# Tuning a minibinder against a site-specific integrase

Our target is a site-specific integrase from Actinomycetota, possibly just one domain: MPRRYRLPLLVLDATGMRVGELEQLTWGDVDEQRGRWRVSQAVAKTGRARWVQVPPALFAAVSGLLARDDRTPERRVFETVTADRLRTAITRACTAAGVPAFSPHDLRHRRISLLHLSGVPWARIGESVGQRNLAVTANTYTHVLADESEIDYAALVR

Our starting binder has 76 residues: MKKKQLKKFKKKAKKLIKKAKKFGKKQAKKFKKVFKKNAKNPEFAVILILYFSWNIFKSAMKYLKRKRRRRRRRRR

This is the structural model for those sequences.
């Protein structure tokens, strides 16, 4: 997989963002003080802006993509990445490694499910990932499997 | 740089292979084969870690779904 797709891919897994939302992210959407990114109203599929909390190691790695002096509010964070190119890069990398392909949607599904298994209420999950009509929360604790499925993103960034 | 990144990849991959054994020896054997084929190429590190993690998650969800169905069918 080309280097330019590694950070975007890890971000999709960590945040559950839609690939189109990641494509449209700008430096004006970056809140350095709180370590979070905005999905603006214009970009959000639901038409509602939201904040996406980003694991600190990924936030730092992504912030390092462009020097502060070169940033403008309109400049995209992932300038060379489109939704279609990222999907293609995933498929090609999986094929070259000899494994069945997965998609950005699979990673988002994984994130939503991990949040649910960790006990996060459906309403809060829906706010975090920008999805309406999630099922009403059920109090089911299966923490053993959730703990084993989380990724240490700090170990994978460079 | 490549040596440090490759060492971290190997450590993570081995941990995920160990976790896969909880859901079946066949899956762990598959992961070992893929790891051995690609172990020297850090270009695949991220995609393989995500592939392993996604497949472990799928296996865990299938296991939970089967347990819920069996408990409902056996309840009297």
């Amino acid at each position: 997989m080309p280097r330019r797709y590694r950070l975007p891919l890890l971000v999709l897994d960590a945040t559950g963002m839609r690939v189109g939302e990641l494509e449209q992210l700008t430096w004006g959407d970056v809140d350095e003080q709180r370590g979070r990114w905005r999905v603006s109203q214009a970009v959000a599929k639901t038409g509602r802006a939201r904040w996406v909390q980003v694991p600190p190691a990924l936030f730092a790695a992504v912030s390092g993509l462009l020097a502060r002096d070169d940033r403008t509010p309109e400049r995209r964070v992932f300038e060379t990445v489109t939704a279609d190119r990222l999907r293609t890069a995933i498929t090609r990398a999986c094929t070259a490694a000899g494994v069945p392909a997965f998609s950005p949607h699979d990673l988002r599904h994984r994130r939503i499910s991990l949040l649910h298994l960790s006990g996060v209420p459906w309403a809060r999950i829906g706010e975090s990932v920008g999805q309406r009509n999630l099922a009403v929360t059920a109090n089911t604790y299966t923490h053993v499997l959730a703990d084993e499925s989380e990724i240490d993103y700090a170990a994978l960034v460079r | 740089m490549k040596k440090k990144q490759l060492k971290k990849f190997k450590k993570k991959a081995k941990k995920l292979i160990k976790k896969a054994k909880k859901f079946g020896k066949k899956q762990a054997k598959k992961f070992k084969k893929v790891f051995k084929k690609n172990a020297k190429n850090p270009e695949f590190a991220v995609i393989l870690i995500l592939y392993f993690s996604w497949n472990i998650f799928k296996s865990a969800m299938k296991y939970l779904k089967r347990k819920r169905r069996r408990r409902r069918r056996r309840r009297r």

The binder's third helix lies across a largely hydrophobic target surface that includes Ala93, Ala97, Val99 and Phe102, with charged Asp13 and Arg110 nearby. Its second helix meets target Ala97 and Val99, and its first runs beside the target's acidic C-terminal stretch.

Every structure and change in binding here is predicted by computation, with no measurement to confirm it. Each candidate carries mutations in the baseline, the best binder so far.

## 1. N38E, E43I, L48V

Do these mutations improve complementarity with the target? No, predicted binding worsens sharply. In the baseline, binder Asn38 and Leu48 meet target Ala97, and binder Glu43 makes a backbone hydrogen bond with target Met1. The candidate cannot be placed reliably, so we cannot single out a cause.

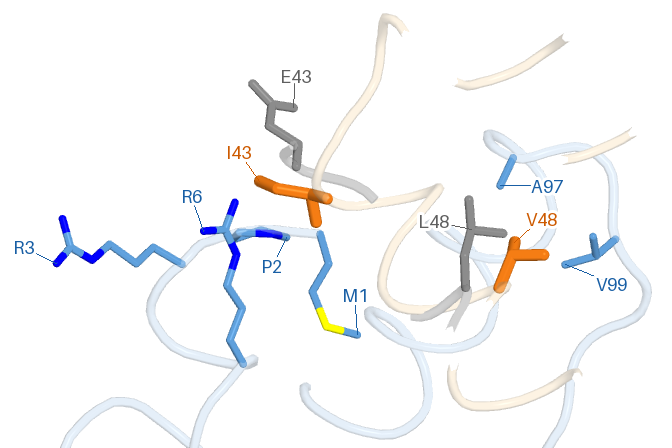
E43I and L48V, overlaid on the earlier pose near target Met1, Arg6, Ala97 and Val99, with old side chains gray, new ones orange and target residues blue. Throughout, dashed lines are the polar contacts of just the one model drawn; the discussion ignores those that don't recur across predictions.

## 2. S53R

Does S53R make a better binder than the baseline? Yes, it is predicted to. Serine in the third helix only touches target Ile151. Arginine keeps that contact and forms salt bridges with target Asp13 and Glu148, which probably outweigh the repulsion from target Arg110 and Arg111. This becomes the baseline.

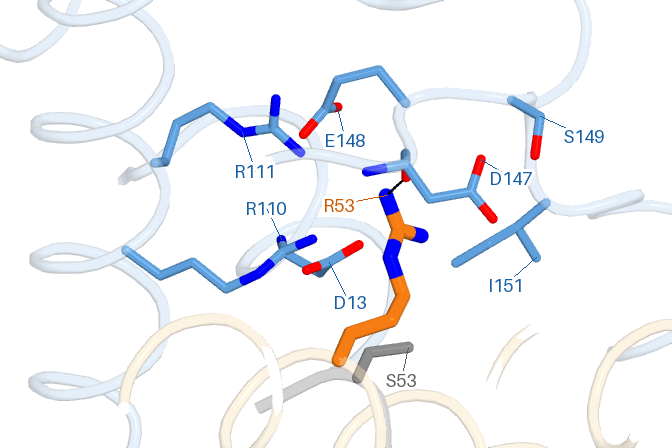
S53R among target Asp13, Arg110, Arg111, Glu148 and Ile151.

## 3. N38I, I47L, Y51G

Will the target be bound less tightly after these mutations? Yes, much less tightly, by prediction. No dependable pose emerges. Isoleucine cannot supply binder Asn38's side-chain hydrogen bond, leucine reshapes a contact with target Ala93 and Cys94, and glycine removes the ring covering target Val99, Pro100 and Phe102. Any could contribute. We keep the baseline.

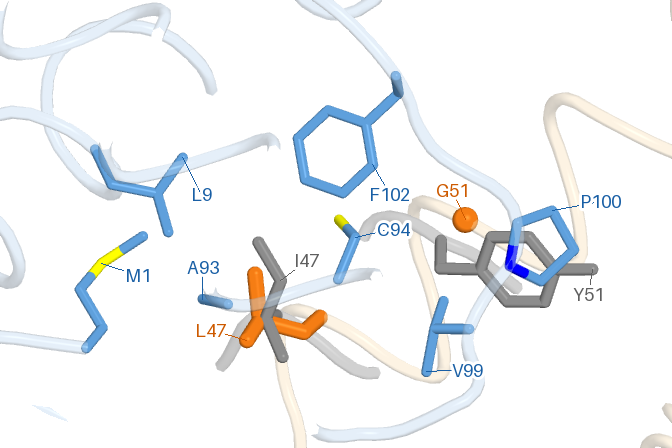
I47L and Y51G near target Ala93, Cys94, Val99, Pro100 and Phe102.

## 4. K19R, L48Y

Does this pair improve the fit? No, computed binding is far worse. Binder Arg19 loses lysine's contact with target Asp147. Binder Tyr48 adds a hydrogen bond to target Ala97's backbone, but elsewhere binder Lys8 loses its salt bridge to target Asp152. A new hydrogen bond does not guarantee a gain, and the baseline stays.

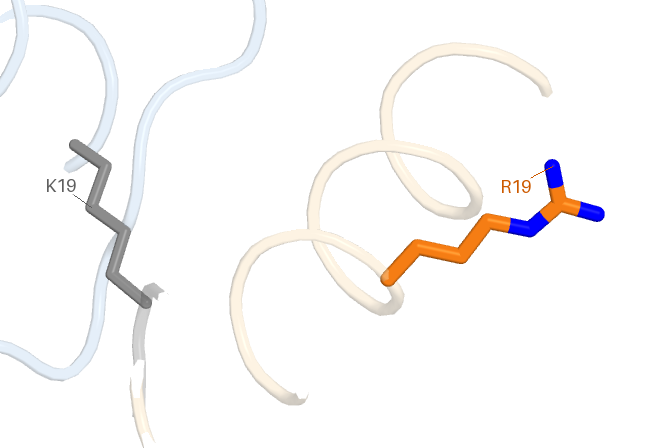
K19R, with the old binder overlaid on the new pose and no target residue close enough to draw.

## 5. F44W, I47T

Is this candidate the better binder? No, it is predicted to be on par with the baseline, which we keep. Binder Trp44 touches target Ala93 and Ala96, where phenylalanine touched Ala96 and Ala97. The smaller binder Thr47 loses target Ile90 but retains Ala93, Cys94 and Phe102, perhaps enough to preserve the fit.

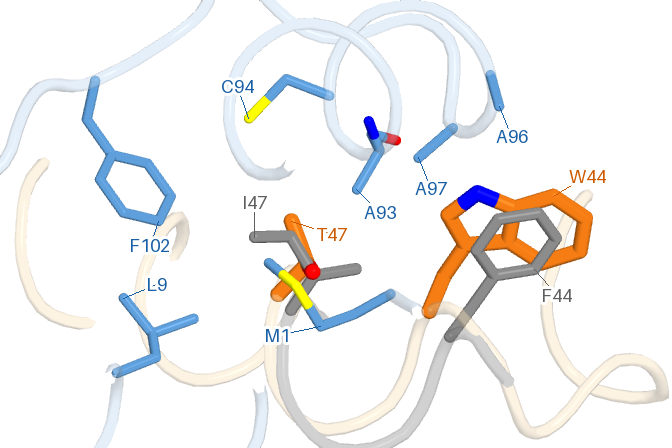
F44W and I47T beside target Ala93, Cys94, Ala96, Ala97 and Phe102.

## 6. F23E, N38E

Do these glutamates loosen binding? Yes, the prediction is far weaker, and the pose is uncertain. Binder Phe23 only grazes target Val144, whereas binder Asn38 hydrogen-bonds to target Ala97's backbone. A charged glutamate cannot donate such a bond, a plausible but unisolated cause. The baseline stands.

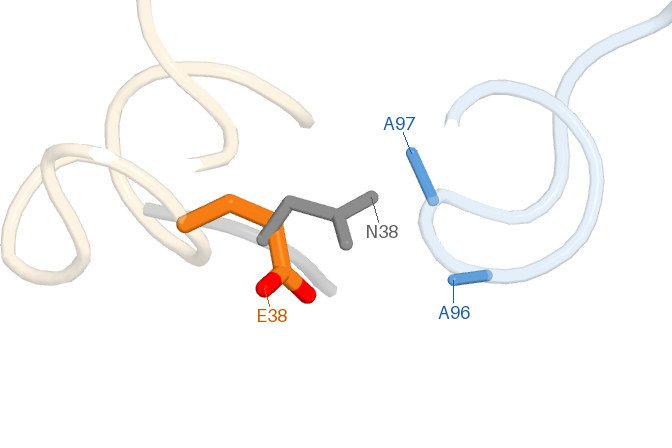
N38E beside target Ala96 and Ala97.

## 7. K15R, L48A, I49V

Do these mutations improve complementarity? No, modelled binding falls steeply, leaving no trustworthy pose. Binder Lys15 only skims target Asp147 and Ser149, while the other mutations shorten side chains resting on target Ala97 and Ile151. Lost hydrophobic contact may matter, but we cannot apportion the effect. We keep the baseline.

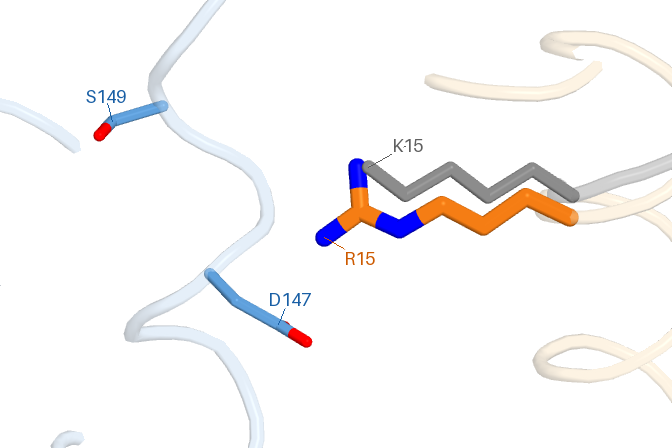
K15R near target Asp147 and Ser149.

## 8. N38R

Is the N38R version a better binder? No, it is predicted to be far poorer, and we set it aside. Arginine hydrogen-bonds to the backbone of target Gly98 instead of Ala97, and the pose shifts. Together with the glutamate and isoleucine candidates, this suggests the position needs both asparagine's short reach and its hydrogen bonding.

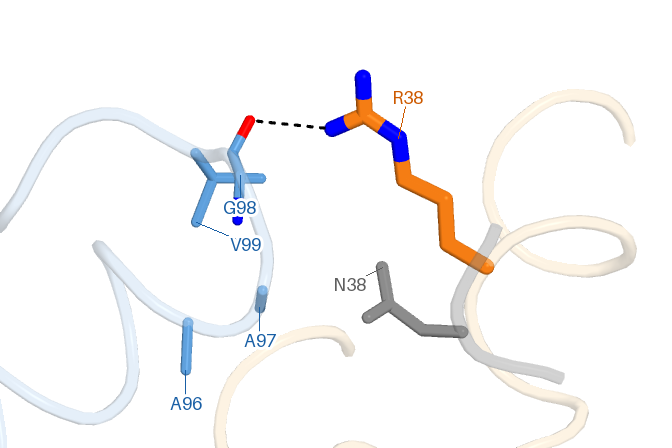
N38R beside target Ala97, Gly98 and Val99.

## 9. Y51H, F57Y

Will this pair weaken the hold on the target? Yes, predicted binding is weaker. Binder His51 keeps tyrosine's neighbours and adds a hydrogen bond to target Pro100's backbone. Binder Tyr57's hydroxyl adds bonds to target His109 and Ser113. These gains do not explain the decline, though histidine's smaller, more polar ring may suit its hydrophobic patch less well. The baseline stays.

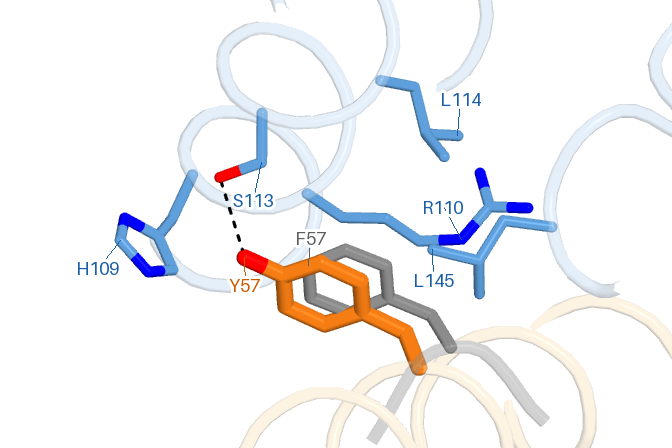
F57Y near target His109, Arg110 and Ser113.

## 10. F44L, R68N

Do these mutations improve the interface? Yes, computed binding improves. Binder Leu44 sits against target Ala93 and Ala96, shifting away from Ala97. Binder Asn68 hydrogen-bonds to target Thr140, where arginine only brushed Asn139. Either could be responsible, and both enter the baseline.

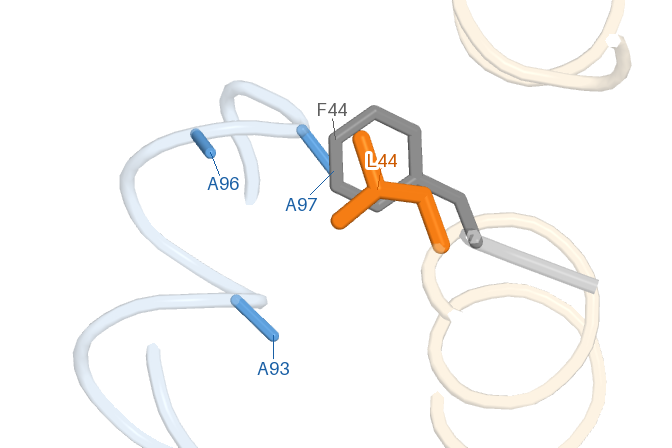
F44L beside target Ala93, Ala96 and Ala97.

## 11. L48F

Does L48F give a better binder? No, a far poorer one is predicted, so leucine stays. Leucine nestles against target Ala97 and Val99, while phenylalanine finds no stable contact. Since candidates with valine, alanine and tyrosine here also fared badly, shape probably matters beyond hydrophobicity alone.

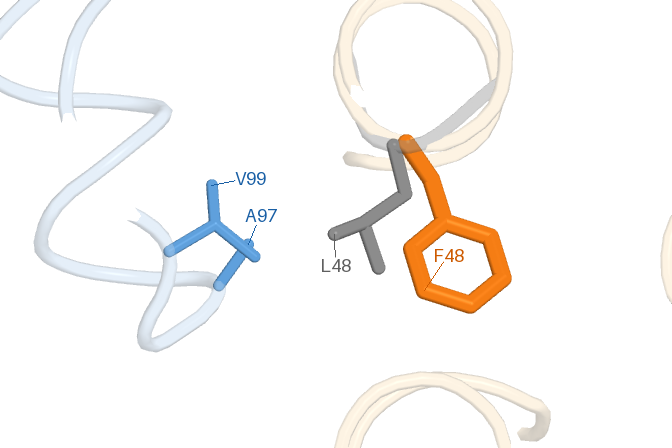
L48F beside target Ala97 and Val99.

## 12. V34L

Will V34L make binding less tight? Yes, the model expects so. Both side chains only graze the target around Ala97 and Val99, but with leucine, binder Asn38 loses its hydrogen bond and contact with target Ala97. The extra bulk may displace that neighbour on the second helix. We keep valine.

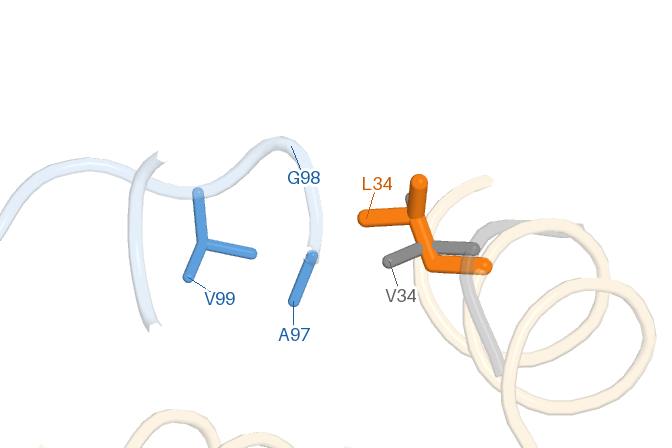
V34L near target Ala97, Gly98 and Val99.

## 13. L48M, A60M

Do these methionines improve complementarity? No, predicted binding worsens. Binder Met48 gives up leucine's hold on target Ala97 and Val99, and binder Met60 touches target Val144 instead of Leu145. This fits a preference for leucine at 48, though the effects are not separated. The baseline holds.

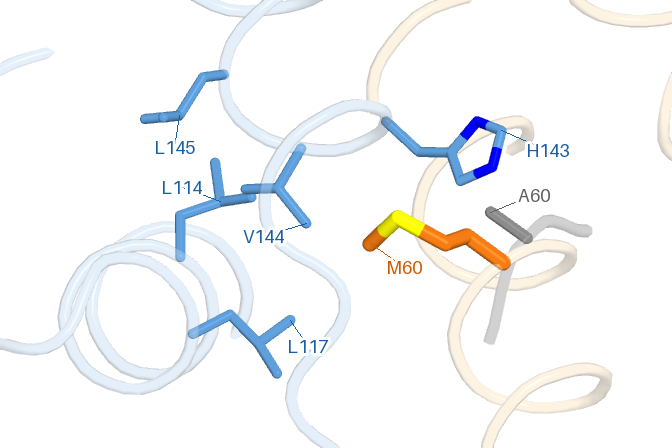
A60M near target Leu114, Val144 and Leu145.

## 14. K19R, I56Q, L64Y

Is this trio better than the baseline? No, it is computed to bind more poorly, and we drop it. Binder Arg19 forms a salt bridge with target Asp147 in place of Glu148, and binder Tyr64 trades target Tyr141 for Thr140 and Val144. Position 56 stays out of steady contact. Binder Asn38 again loses its hydrogen bond, which may contribute.

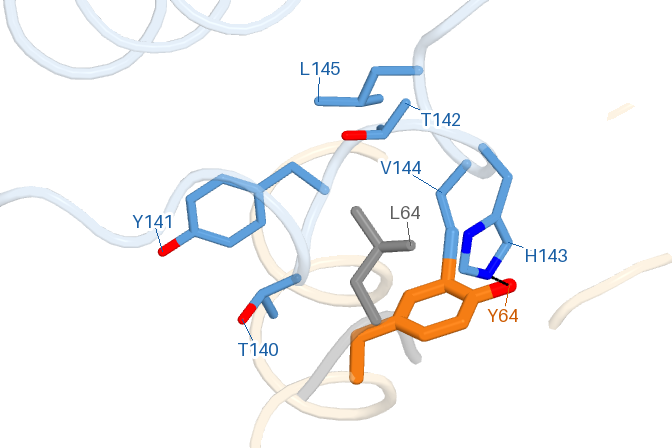
L64Y near target Thr140, Tyr141 and Val144.

## 15. K12M, F57Y, R72I

Will the target be bound less tightly now? No, more tightly, by prediction. Binder Met12 extends lysine's contact with target Leu156 to Ile151 and Asp152, plausibly covering more nonpolar surface. Binder Tyr57 hydrogen-bonds to target His109 and Ser113, while position 72 has no lasting contact before or after. F57Y also appeared in the weaker candidate 9, so its own contribution is unsettled. All three join the baseline.

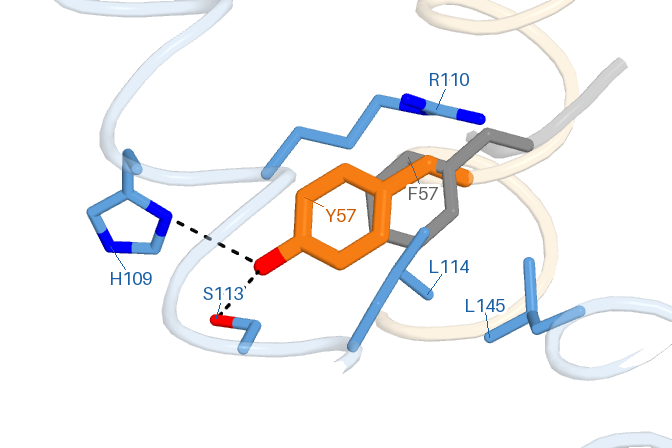
F57Y among target His109, Arg110, Ser113 and Leu145.

## 16. K37R, K65R, R71G

Do these mutations improve the fit? No, predicted binding is about the same. None of the original side chains holds the target steadily. Binder Arg37 gains a hydrogen bond to target Ala97's backbone, binder Arg65 brushes target His109, and binder Gly71 stays clear. These peripheral contacts seem to add little, and the baseline remains.

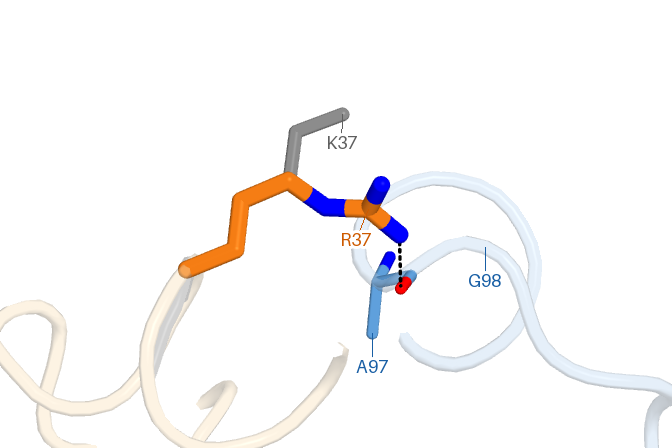
K37R near target Ala97 and Gly98.

## 17. V46I, N68I, R71G

Does this candidate bind better? No, it is predicted to be on par, so the baseline stays. Binder Ile46 touches target Arg6 just as valine does. Binder Asn68 has no steady contact in this baseline, while isoleucine reaches target Trp122 and Leu134. Binder Gly71 skims target Val129 and Gln131. The added contacts bring no evident gain.

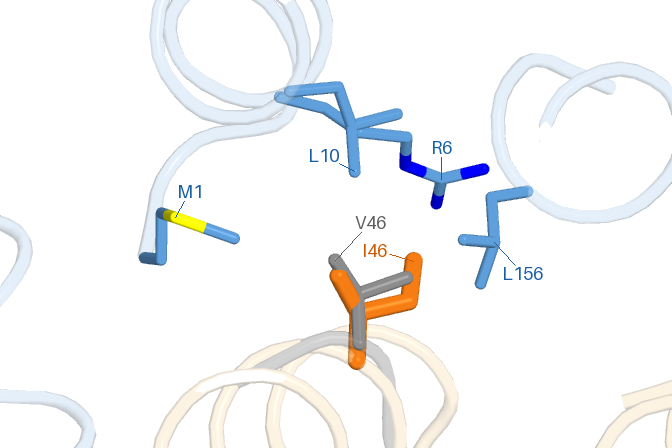
V46I near target Met1, Arg6, Leu10 and Leu156.

## What does this target want?

The best design is candidate 15, carrying K12M, F44L, S53R, F57Y, R68N and R72I. It has a confidently modelled interface and is predicted to bind far better than the start.

Its sequence is: MKKKQLKKFKKMAKKLIKKAKKFGKKQAKKFKKVFKKNAKNPELAVILILYFRWNIYKSAMKYLKRKNRRRIRRRR

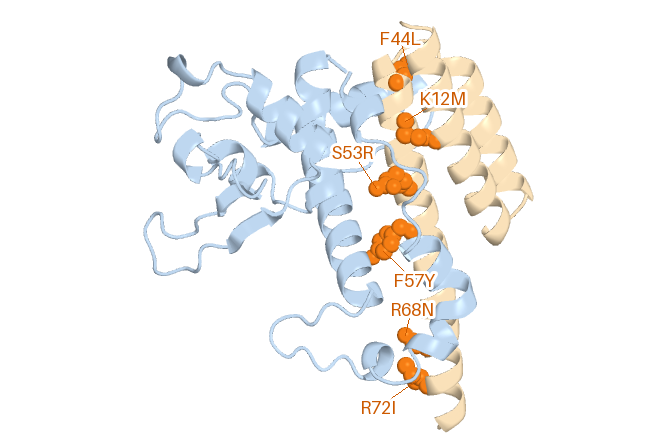
The final complex, with the target pale blue, the binder pale orange and side chains that differ from the start as orange spheres.

The predictions favor a hydrophobic face on the third helix, with binder Ile47, Leu50, Tyr51 and Trp54 gathered around target Phe102. The clearest gain comes from a long, positive side chain at binder position 53, where arginine reaches target Asp13, Glu148 and Glu150. Around target Ala97, they favor precise shapes: asparagine at 38 to bond with the backbone, leucine at 48, and compact valine at 34.

Binder Met12 against target Ile151 and Leu156, Leu44 against target Ala93 and Ala96, and Tyr57 bonding to target His109 and Ser113 all belong to improved candidates, though none is tested alone. Positions 46, 68 and 71 appear more forgiving.

The predictions argue against replacing binder Asn38 or Leu48, adding bulk at 34, or accepting extra contacts at the cost of the fit around target Ala97.